The target is a DUF1801 domain-containing protein from the Terrabacteria group, and the binder is a nanobody.

Target sequence: MAGGKPAVTPEHILTGHTPEIVDLANQLRGLVRAAAAELAETAYPVWHAIGYRHPAAGYVCGIFPYADHLKVYFEHGRFLPDPAGVLEGDGQQTRYVRIQDEDELAAKAPALADLVTAGIGFKN

Starting nanobody, numbered sequentially from its first residue: QVQLVESGGGLVQAGGSLRLSCGASGTIFSILIMGWYRQASGKQRELVASILATGATYYADSVKGRFTISRDNAKNTVYLQMNSLKPEDTAVYYCKAFIRTYDTSEKYWGQGTQVTVSS

Structure prediction before any mutation:
């Protein structure tokens, strides 16, 4: 039996959330991966998030689960094209997309995929 | 009114394969999200695989590399190809779909189909 500390997983980040939030988060994980298979997925327990890093561009985005919704934060969201108008927030460079149910996931999925791709390209 | 019907379950020996189908019928404008859940006796129902209208898929870690979800939009049907089946895959499998009908979108569940994997 391994006696060391296990690595923190996305499932650990999702522990304690409702089944609805867990399912939405996992579907968002699939969406990010489909948009860019090269992104490395890492659990960030201090942020309570599942983050995505590109080998060349660095940190791109993260899924932040809450009690009744999720936010997908984009590191450089202020500078990304957003023709669908899905980005929210007023940080110096970060922006997020709010997802609270399946209707929002279905409606925003194409825009989210485009934002993941644009976020990678922002770093050249 | 929309109805989801699963088929393709049954008894199979470990290492075998099954293909589940879930057909949606009724007044359907579009199918937005489709997924397969399973519930083993005495356990909580879990998401096994899902597919968005964009084509993006999710798989639970326990089934990655063995199960494949796909959809045929012309037939309003979602499939779950299950290969290399193990006894721990034994469960009732449910289709779930989030479907737009006219001006509303709603969740629908199928009745379930039993999959039993023997040693």
């Amino acid at each position: 039996m391994a006696g060391g500390k296990p690595a923190v997983t996305p499932e650990h980040i999702l522990t304690g959330h409702t089944p609805e939030i867990v399912d939405l988060a996992n579907q968002l994980r699939g969406l990010v991966r489909a948009a860019a298979a090269e992104l490395a997925e890492t659990a960030y327990p201090v942020w309570h998030a599942i983050g995505y890093r590109h080998p060349a561009a660095g940190y791109v985005c993260g899924i932040f689960p809450y009690a009744d919704h999720l936010k997908v934060y984009f590191e450089h969201g202020r500078f990304l094209p957003d023709p669908a108008g899905v980005l929210e927030g007023d940080g110096q460079q970060t922006r997020y997309v709010r997802i609270q149910d399946e209707d929002e996931l279905a409606a925003k999925a194409p825009a989210l995929a485009d934002l993941v791709t644009a976020g990678i390209g922002f770093k050249n | 009114q929309v109805q989801l019907v699963e088929s393709g379950g049954g008894l199979v020996q470990a290492g075998g394969s099954l293909r589940l189908s879930c057909g949606a019928s009724g007044t359907i404008f579009s199918i937005l999200i489709m997924g397969w859940y399973r519930q083993a006796s005495g356990k909580q129902r879990e998401l096994v695989a899902s597919i968005l209208a964009t084509g993006a898929t999710y798989y639970a870690d326990s089934v990655k590399g063995r199960f494949t979800i796909s959809r045929d939009n012309a037939k309003n049907t979602v499939y779950l190809q299950m290969n290399s089946l193990k006894p721990e895959d034994t469960a009732v499998y449910y289709c779930k779909a989030f479907i737009r009908t006219y001006d509303t979108s709603e969740k629908y569940w199928g009745q379930g189909t039993q999959v039993t994997v023997s040693s």

Every structure, contact and ranking described here is a computed prediction; none has been measured in a laboratory.

### Mutant 1: Thr54 and Asp103

The first mutant carries valine in place of Thr54, in CDR2, and glycine in place of the binder's own Asp103, in CDR3. It ranks worse than the starting design, which remains the best design so far. Thr54 rests against the target's Ala109 and Pro110, and Val54 keeps both contacts. Binder residue 103 has no steady target contact before or after. The contacts therefore don't explain the drop, and the pair can't show which substitution is responsible.

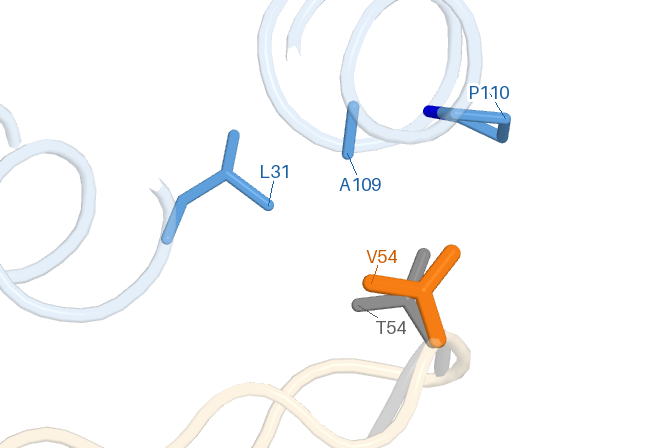
Valine in place of Thr54, with the old side chain in gray, the new one in orange and the target's Leu31, Ala109 and Pro110 in blue. In every panel, a dashed line is a polar contact in that particular model; the text goes by what most predictions agree on, which may be fewer bonds.

### Mutant 2: Ala56 and Phe98

Here phenylalanine stands in place of Ala56, in CDR2, and glycine in place of Phe98, in CDR3. The mutant ranks far worse, so neither substitution is kept. In the best design so far, Ala56 sits against the target's Leu31, while Phe98 lies over the target's Glu102 and Asp103. With both changed, the model finds no placement it can trust, so new contacts can't be read. One likely reason is size: a bulky ring arrives where a small methyl group fitted, and glycine leaves nothing to cover the second spot. The two effects can't be separated.

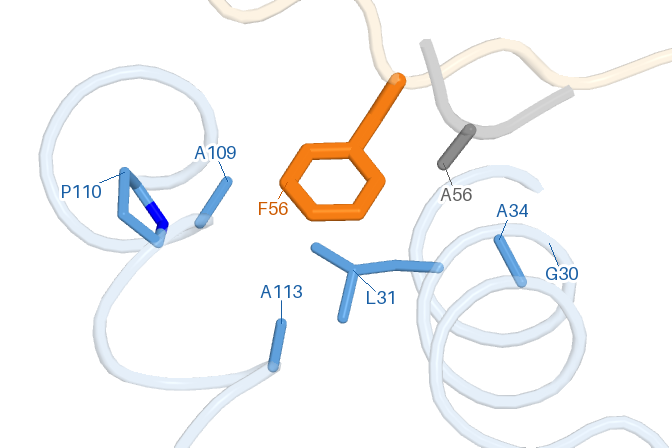
Phenylalanine in place of Ala56, near the target's Gly30, Leu31, Ala34, Ala109, Pro110 and Ala113.

### Mutant 3: Phe98 and Ile99

Two CDR3 neighbors change: leucine in place of Phe98 and valine in place of Ile99. This mutant ranks better and becomes the best design so far, carrying both substitutions forward. Leu98 still covers the target's Glu102 and Asp103, and residue 99 has no steady target contact in either form. Elsewhere, the binder's Ile33 now also touches the target's Ala106, and its Ser105 gains a hydrogen bond to the target's Asp103. Perhaps the smaller leucine lets the surrounding loop settle more closely, though the two substitutions arrive together and share any credit.

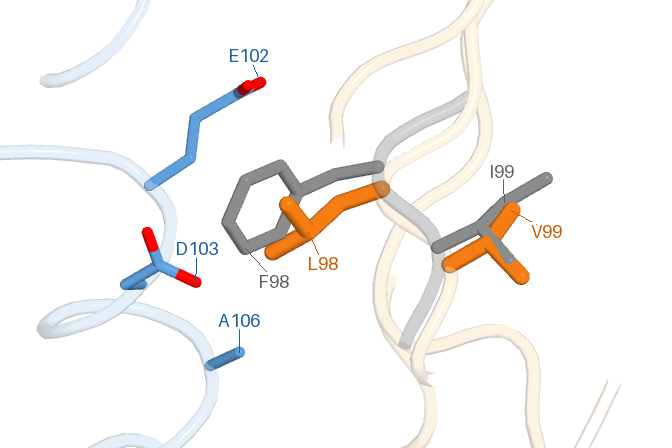
Leucine in place of Phe98 and valine in place of Ile99, with the target's Glu102, Asp103 and Ala106.

### Mutant 4: Leu52 and Tyr58

Both substitutions fall in CDR2: lysine in place of Leu52 and serine in place of Tyr58. The result ranks far worse, and the best design so far is unchanged. Leu52 makes a greasy contact with the target's Leu31, while Tyr58 both lies against the target's Asn26 and hydrogen-bonds to it. The mutant has no reliable modelled pose. A charged lysine is probably a poor partner for leucine, and serine is too small to replace tyrosine's broad ring, but the pair doesn't reveal which loss matters more.

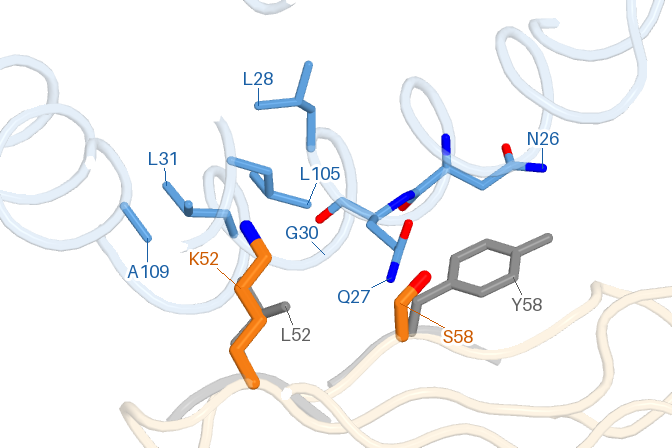
Lysine in place of Leu52 and serine in place of Tyr58, laid onto the earlier design's pose, with the target's Asn26, Gln27, Leu28, Gly30, Leu31, Leu105 and Ala109.

### Mutant 5: Ala56 and Lys96

Isoleucine in place of Ala56 is joined by tyrosine in place of Lys96, in CDR3. This mutant also ranks far worse and is set aside. Before the change, Ala56 nestles against the target's Leu31, and positively charged Lys96 forms a salt bridge with the target's negatively charged Glu102. Afterwards, the binder's placement is too uncertain to interpret. Tyrosine can't supply the lost positive charge, and isoleucine may be too large for alanine's place; either could contribute.

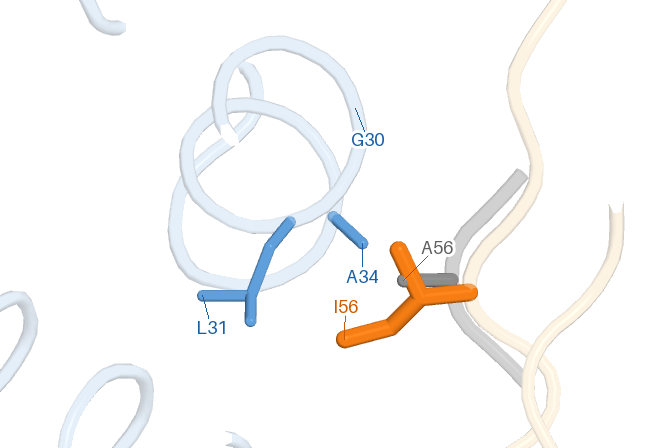
Isoleucine in place of Ala56, laid onto the earlier design's pose, with the target's Gly30, Leu31 and Ala34.

### Mutant 6: Tyr58 and Ser105

Histidine in place of Tyr58 is combined with arginine in place of Ser105, in CDR3. The mutant ranks far worse, although its list of contacts looks attractive. His58 still touches the target's Asn26, hydrogen-bonds to that residue's backbone, and adds a hydrogen bond to the target's Arg33. Arg105 exchanges serine's hydrogen bond with the target's Asp103 for a salt bridge. These contacts don't explain the result. They do show that adding polar partners needn't improve a predicted interface.

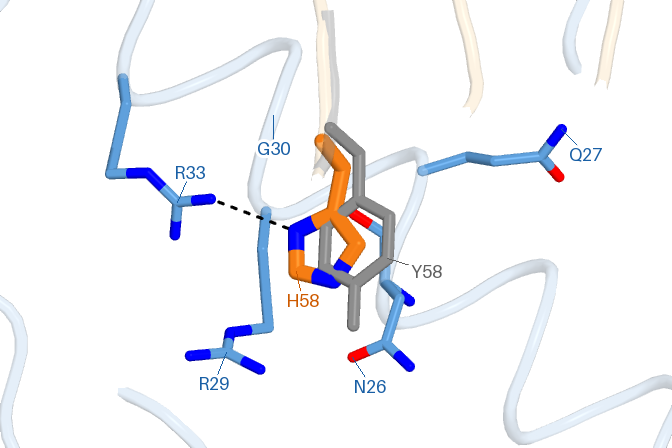
Histidine in place of Tyr58, with the target's Asn26, Gln27, Arg29, Gly30 and Arg33.

### Mutant 7: Tyr58

Now position 58 changes alone, with isoleucine in place of Tyr58. The mutant ranks far worse, a loss that belongs to this one substitution. Ile58 gives up both the contact and the hydrogen bond with the target's Asn26, and leans on Gln27 and Gly30 instead. Other binder residues move too: Ile33 loses the target's Leu105, Leu47 loses Asp23, and Leu52 loses Leu31. New contacts appear, including a salt bridge from Lys96 to the target's Asp23, but they evidently don't compensate. Isoleucine is greasy but lacks a flat aromatic ring, which may be what this spot needs.

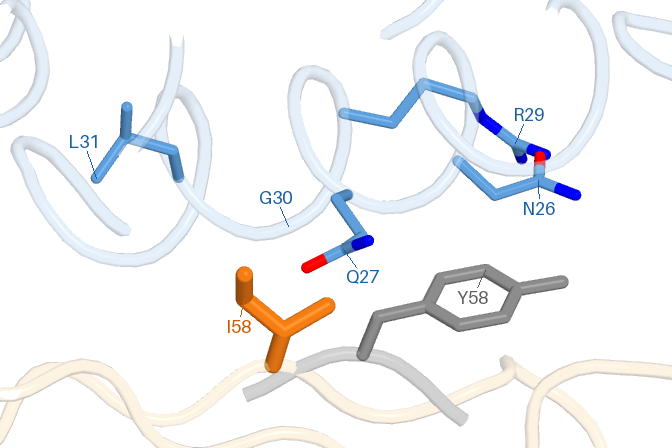
Isoleucine in place of Tyr58, with the target's Asn26, Gln27, Arg29, Gly30 and Leu31.

### Mutant 8: Tyr58

The same position is tested again, this time with tryptophan in place of Tyr58. This mutant ranks better, and Trp58 joins the best design so far. The new side chain still lies against the target's Asn26, but tyrosine's hydrogen bond to that residue is no longer seen. Tryptophan's larger aromatic surface plausibly makes up for it. Since nothing else changes, the gain can be assigned to this substitution.

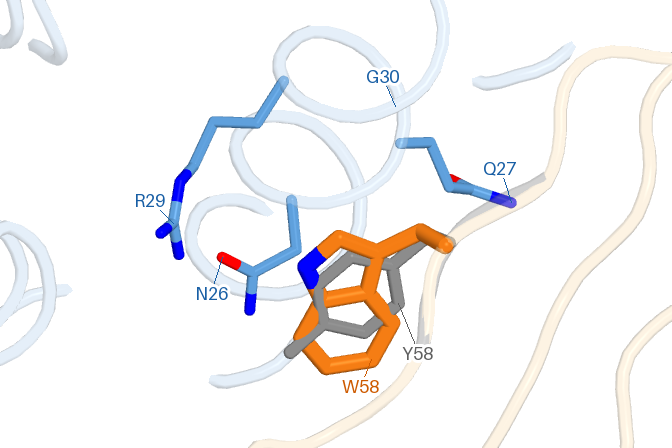
Tryptophan in place of Tyr58, with the target's Asn26, Gln27, Arg29 and Gly30.

### Mutant 9: Thr104

Proline in place of Thr104, in CDR3, is the only substitution here. It ranks far worse, and threonine stays. Neither residue has a steady contact with the target, yet the whole modelled pose shifts, and the binder's Tyr37 loses its hydrogen bond to the target's Asp23. Proline restricts the backbone, so it may force the loop into a less suitable shape. A residue can matter without touching the target.

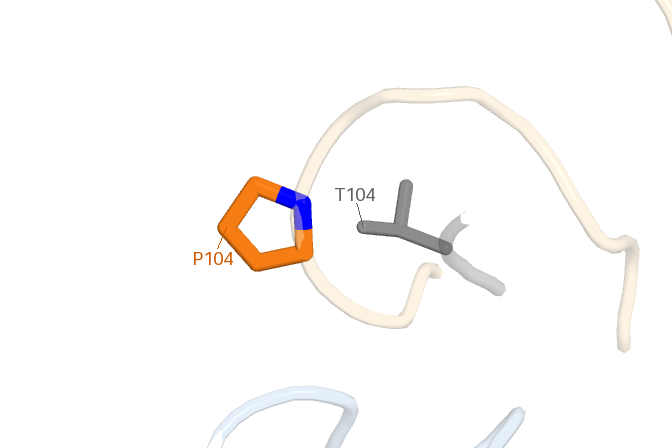
Proline in place of Thr104, with the old binder laid onto the new pose and no target residue close enough to be drawn.

### Mutant 10: Met34 and Thr54

Valine in place of Met34, in CDR1, comes with valine in place of Thr54. The mutant ranks better, so both substitutions enter the best design so far. Residue 34 has no steady target contact in either form, and Val54 keeps threonine's contacts with the target's Ala109 and Pro110. The contact list gives no clear reason for the gain. The same change at position 54 accompanied a worse ranking in the first mutant, but its partner and the surrounding design were different, so its own effect remains open.

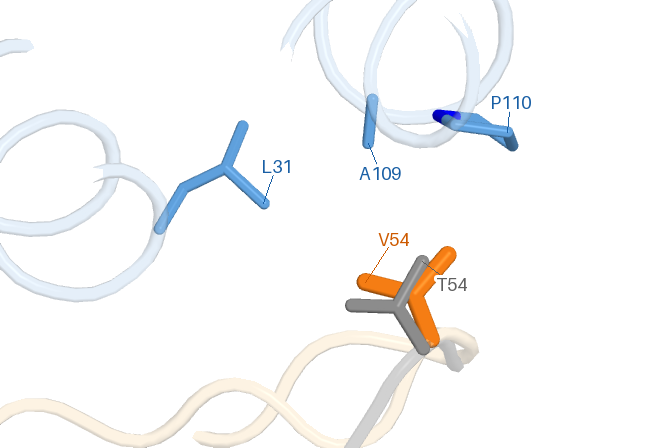
Valine in place of Thr54, with the target's Leu31, Ala109 and Pro110.

### Mutant 11: Ile33 and Leu52

Alanine in place of Ile33, in CDR1, is paired with arginine in place of Leu52. The mutant ranks far worse, and both original residues remain. Ile33 touches the target's Glu102, Leu105 and Ala106; Leu52 covers Leu31 and Leu105. No dependable pose survives the double change. Alanine offers much less greasy surface than isoleucine, and arginine brings charge to a leucine-lined spot, so each is a plausible source of trouble.

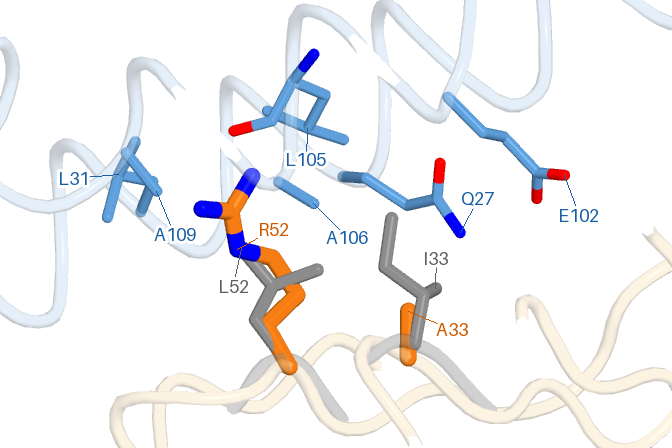
Arginine in place of Leu52 and alanine in place of Ile33, laid onto the earlier design's pose, with the target's Gln27, Leu31, Glu102, Leu105, Ala106 and Ala109.

### Mutant 12: Leu98

Histidine in place of Leu98 is tested by itself. It ranks worse, and leucine is retained. His98 still lies over the target's Glu102 and Asp103 and even adds hydrogen bonds to both. The likeliest reading is that leucine's greasy bulk is worth more here than the extra polar contacts.

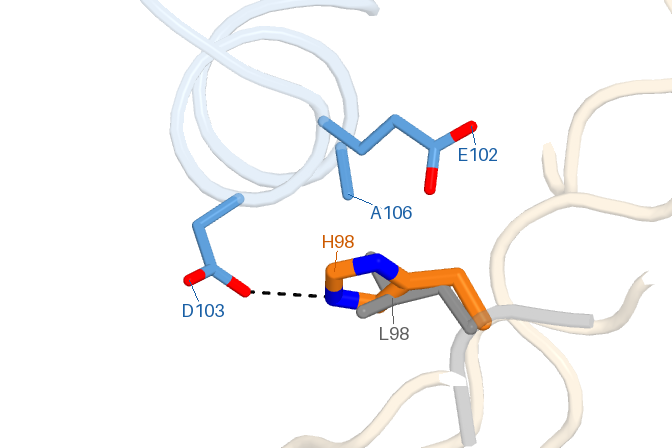
Histidine in place of Leu98, with the target's Glu102, Asp103 and Ala106.

### Mutant 13: Leu32 and Val54

This mutant has arginine in place of Leu32, in CDR1, and lysine in place of Val54. It ranks far worse, leaving the best design so far as it was. Leu32 rests on the target's Ala106, and Val54 on Ala109 and Pro110. Once both become positively charged, the model no longer places the binder with confidence. Long charged side chains probably suit these small, nonpolar partners badly, though the separate contributions are unknown.

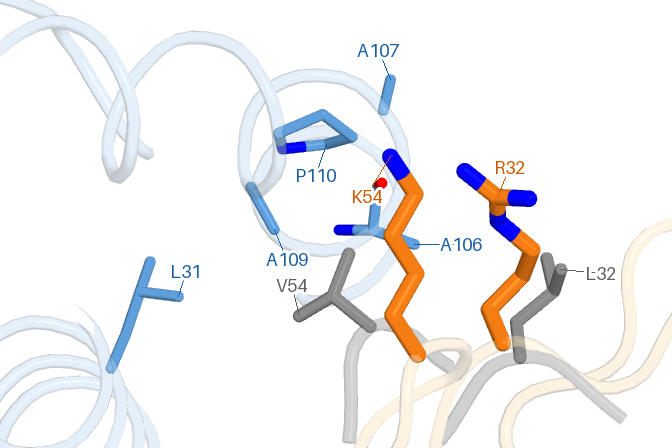
Lysine in place of Val54 and arginine in place of Leu32, laid onto the earlier design's pose, with the target's Leu31, Ala106, Ala107, Ala109 and Pro110.

### Mutant 14: Thr57

Asparagine in place of Thr57, in CDR2, is a modest single change. The mutant ranks worse, so threonine stays. Both residues only graze the target's Gly30, and the contacts offer no explanation for the drop.

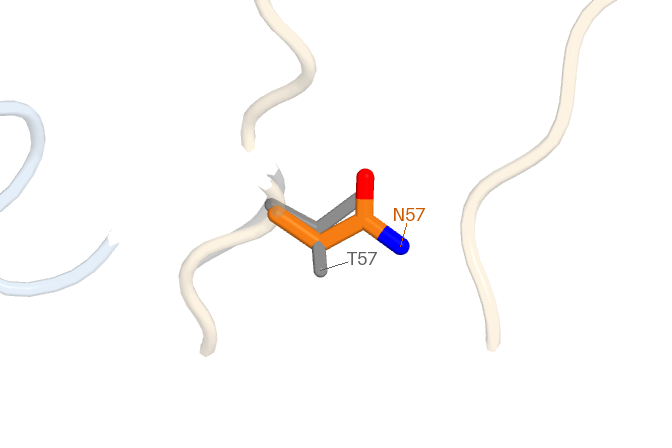
Asparagine in place of Thr57, with no target residue close enough to be drawn.

### Mutant 15: Ser105

Tyrosine in place of Ser105 stands alone. It ranks far worse and is not kept. Ser105 hydrogen-bonds to the target's Asp103; with Tyr105, the modelled placement becomes unreliable. Tyrosine is much larger than serine, so crowding is a reasonable suspicion.

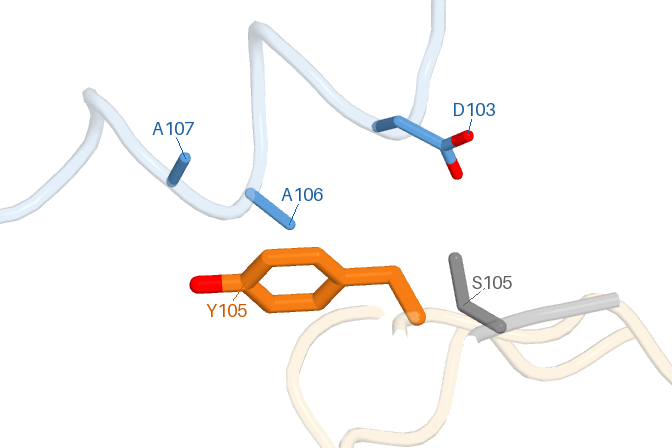
Tyrosine in place of Ser105, with the target's Asp103, Ala106 and Ala107.

The overall best is therefore the design from mutant 10, which ranks far better than the starting design. It carries Val34, Val54, Trp58, Leu98 and Val99.

Final nanobody: QVQLVESGGGLVQAGGSLRLSCGASGTIFSILIVGWYRQASGKQRELVASILAVGATWYADSVKGRFTISRDNAKNTVYLQMNSLKPEDTAVYYCKALVRTYDTSEKYWGQGTQVTVSS

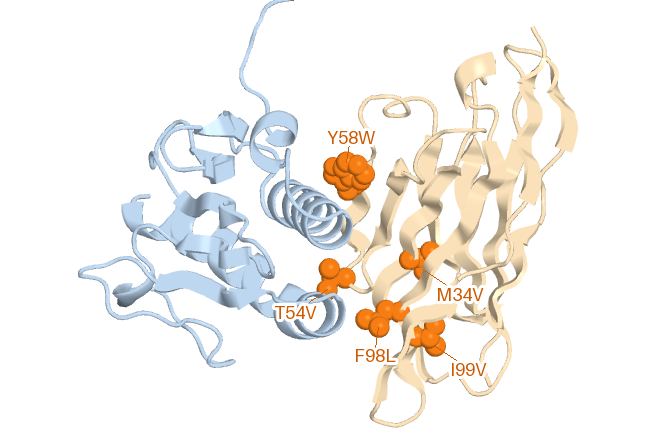
The whole final complex, with the target in pale blue, the binder in pale orange and the side chains that differ from the start as orange spheres.

### What this target wants from a binder

The predictions favor a largely greasy surface with a few well-placed polar contacts. Position 58 gives the clearest lesson: it favors a large aromatic side chain against the target's Asn26, with tryptophan ahead of tyrosine and isoleucine far behind. At position 98, leucine is favored over histidine beside Glu102 and Asp103; its advantage over phenylalanine is less certain, because residue 99 changed too.

Leu32, Ile33, Leu52 and Val54 supply nonpolar contacts to the target's Leu31, Leu105, Ala106, Ala109 and Pro110. Charged replacements at 32, 52 and 54, and a shortened side chain at 33, all appear in far worse mutants, but always in pairs. Ala56 seems to need to stay small, with the same caution.

Among the polar positions, Lys96 pairs with Glu102, Tyr37 with Asp23, and Ser105 with Asp103. Serine is clearly favored over tyrosine at 105, while the case for keeping Lys96 rests on a paired change. Finally, avoid proline at 104, and don't assume that extra hydrogen bonds or salt bridges will improve the predicted ranking.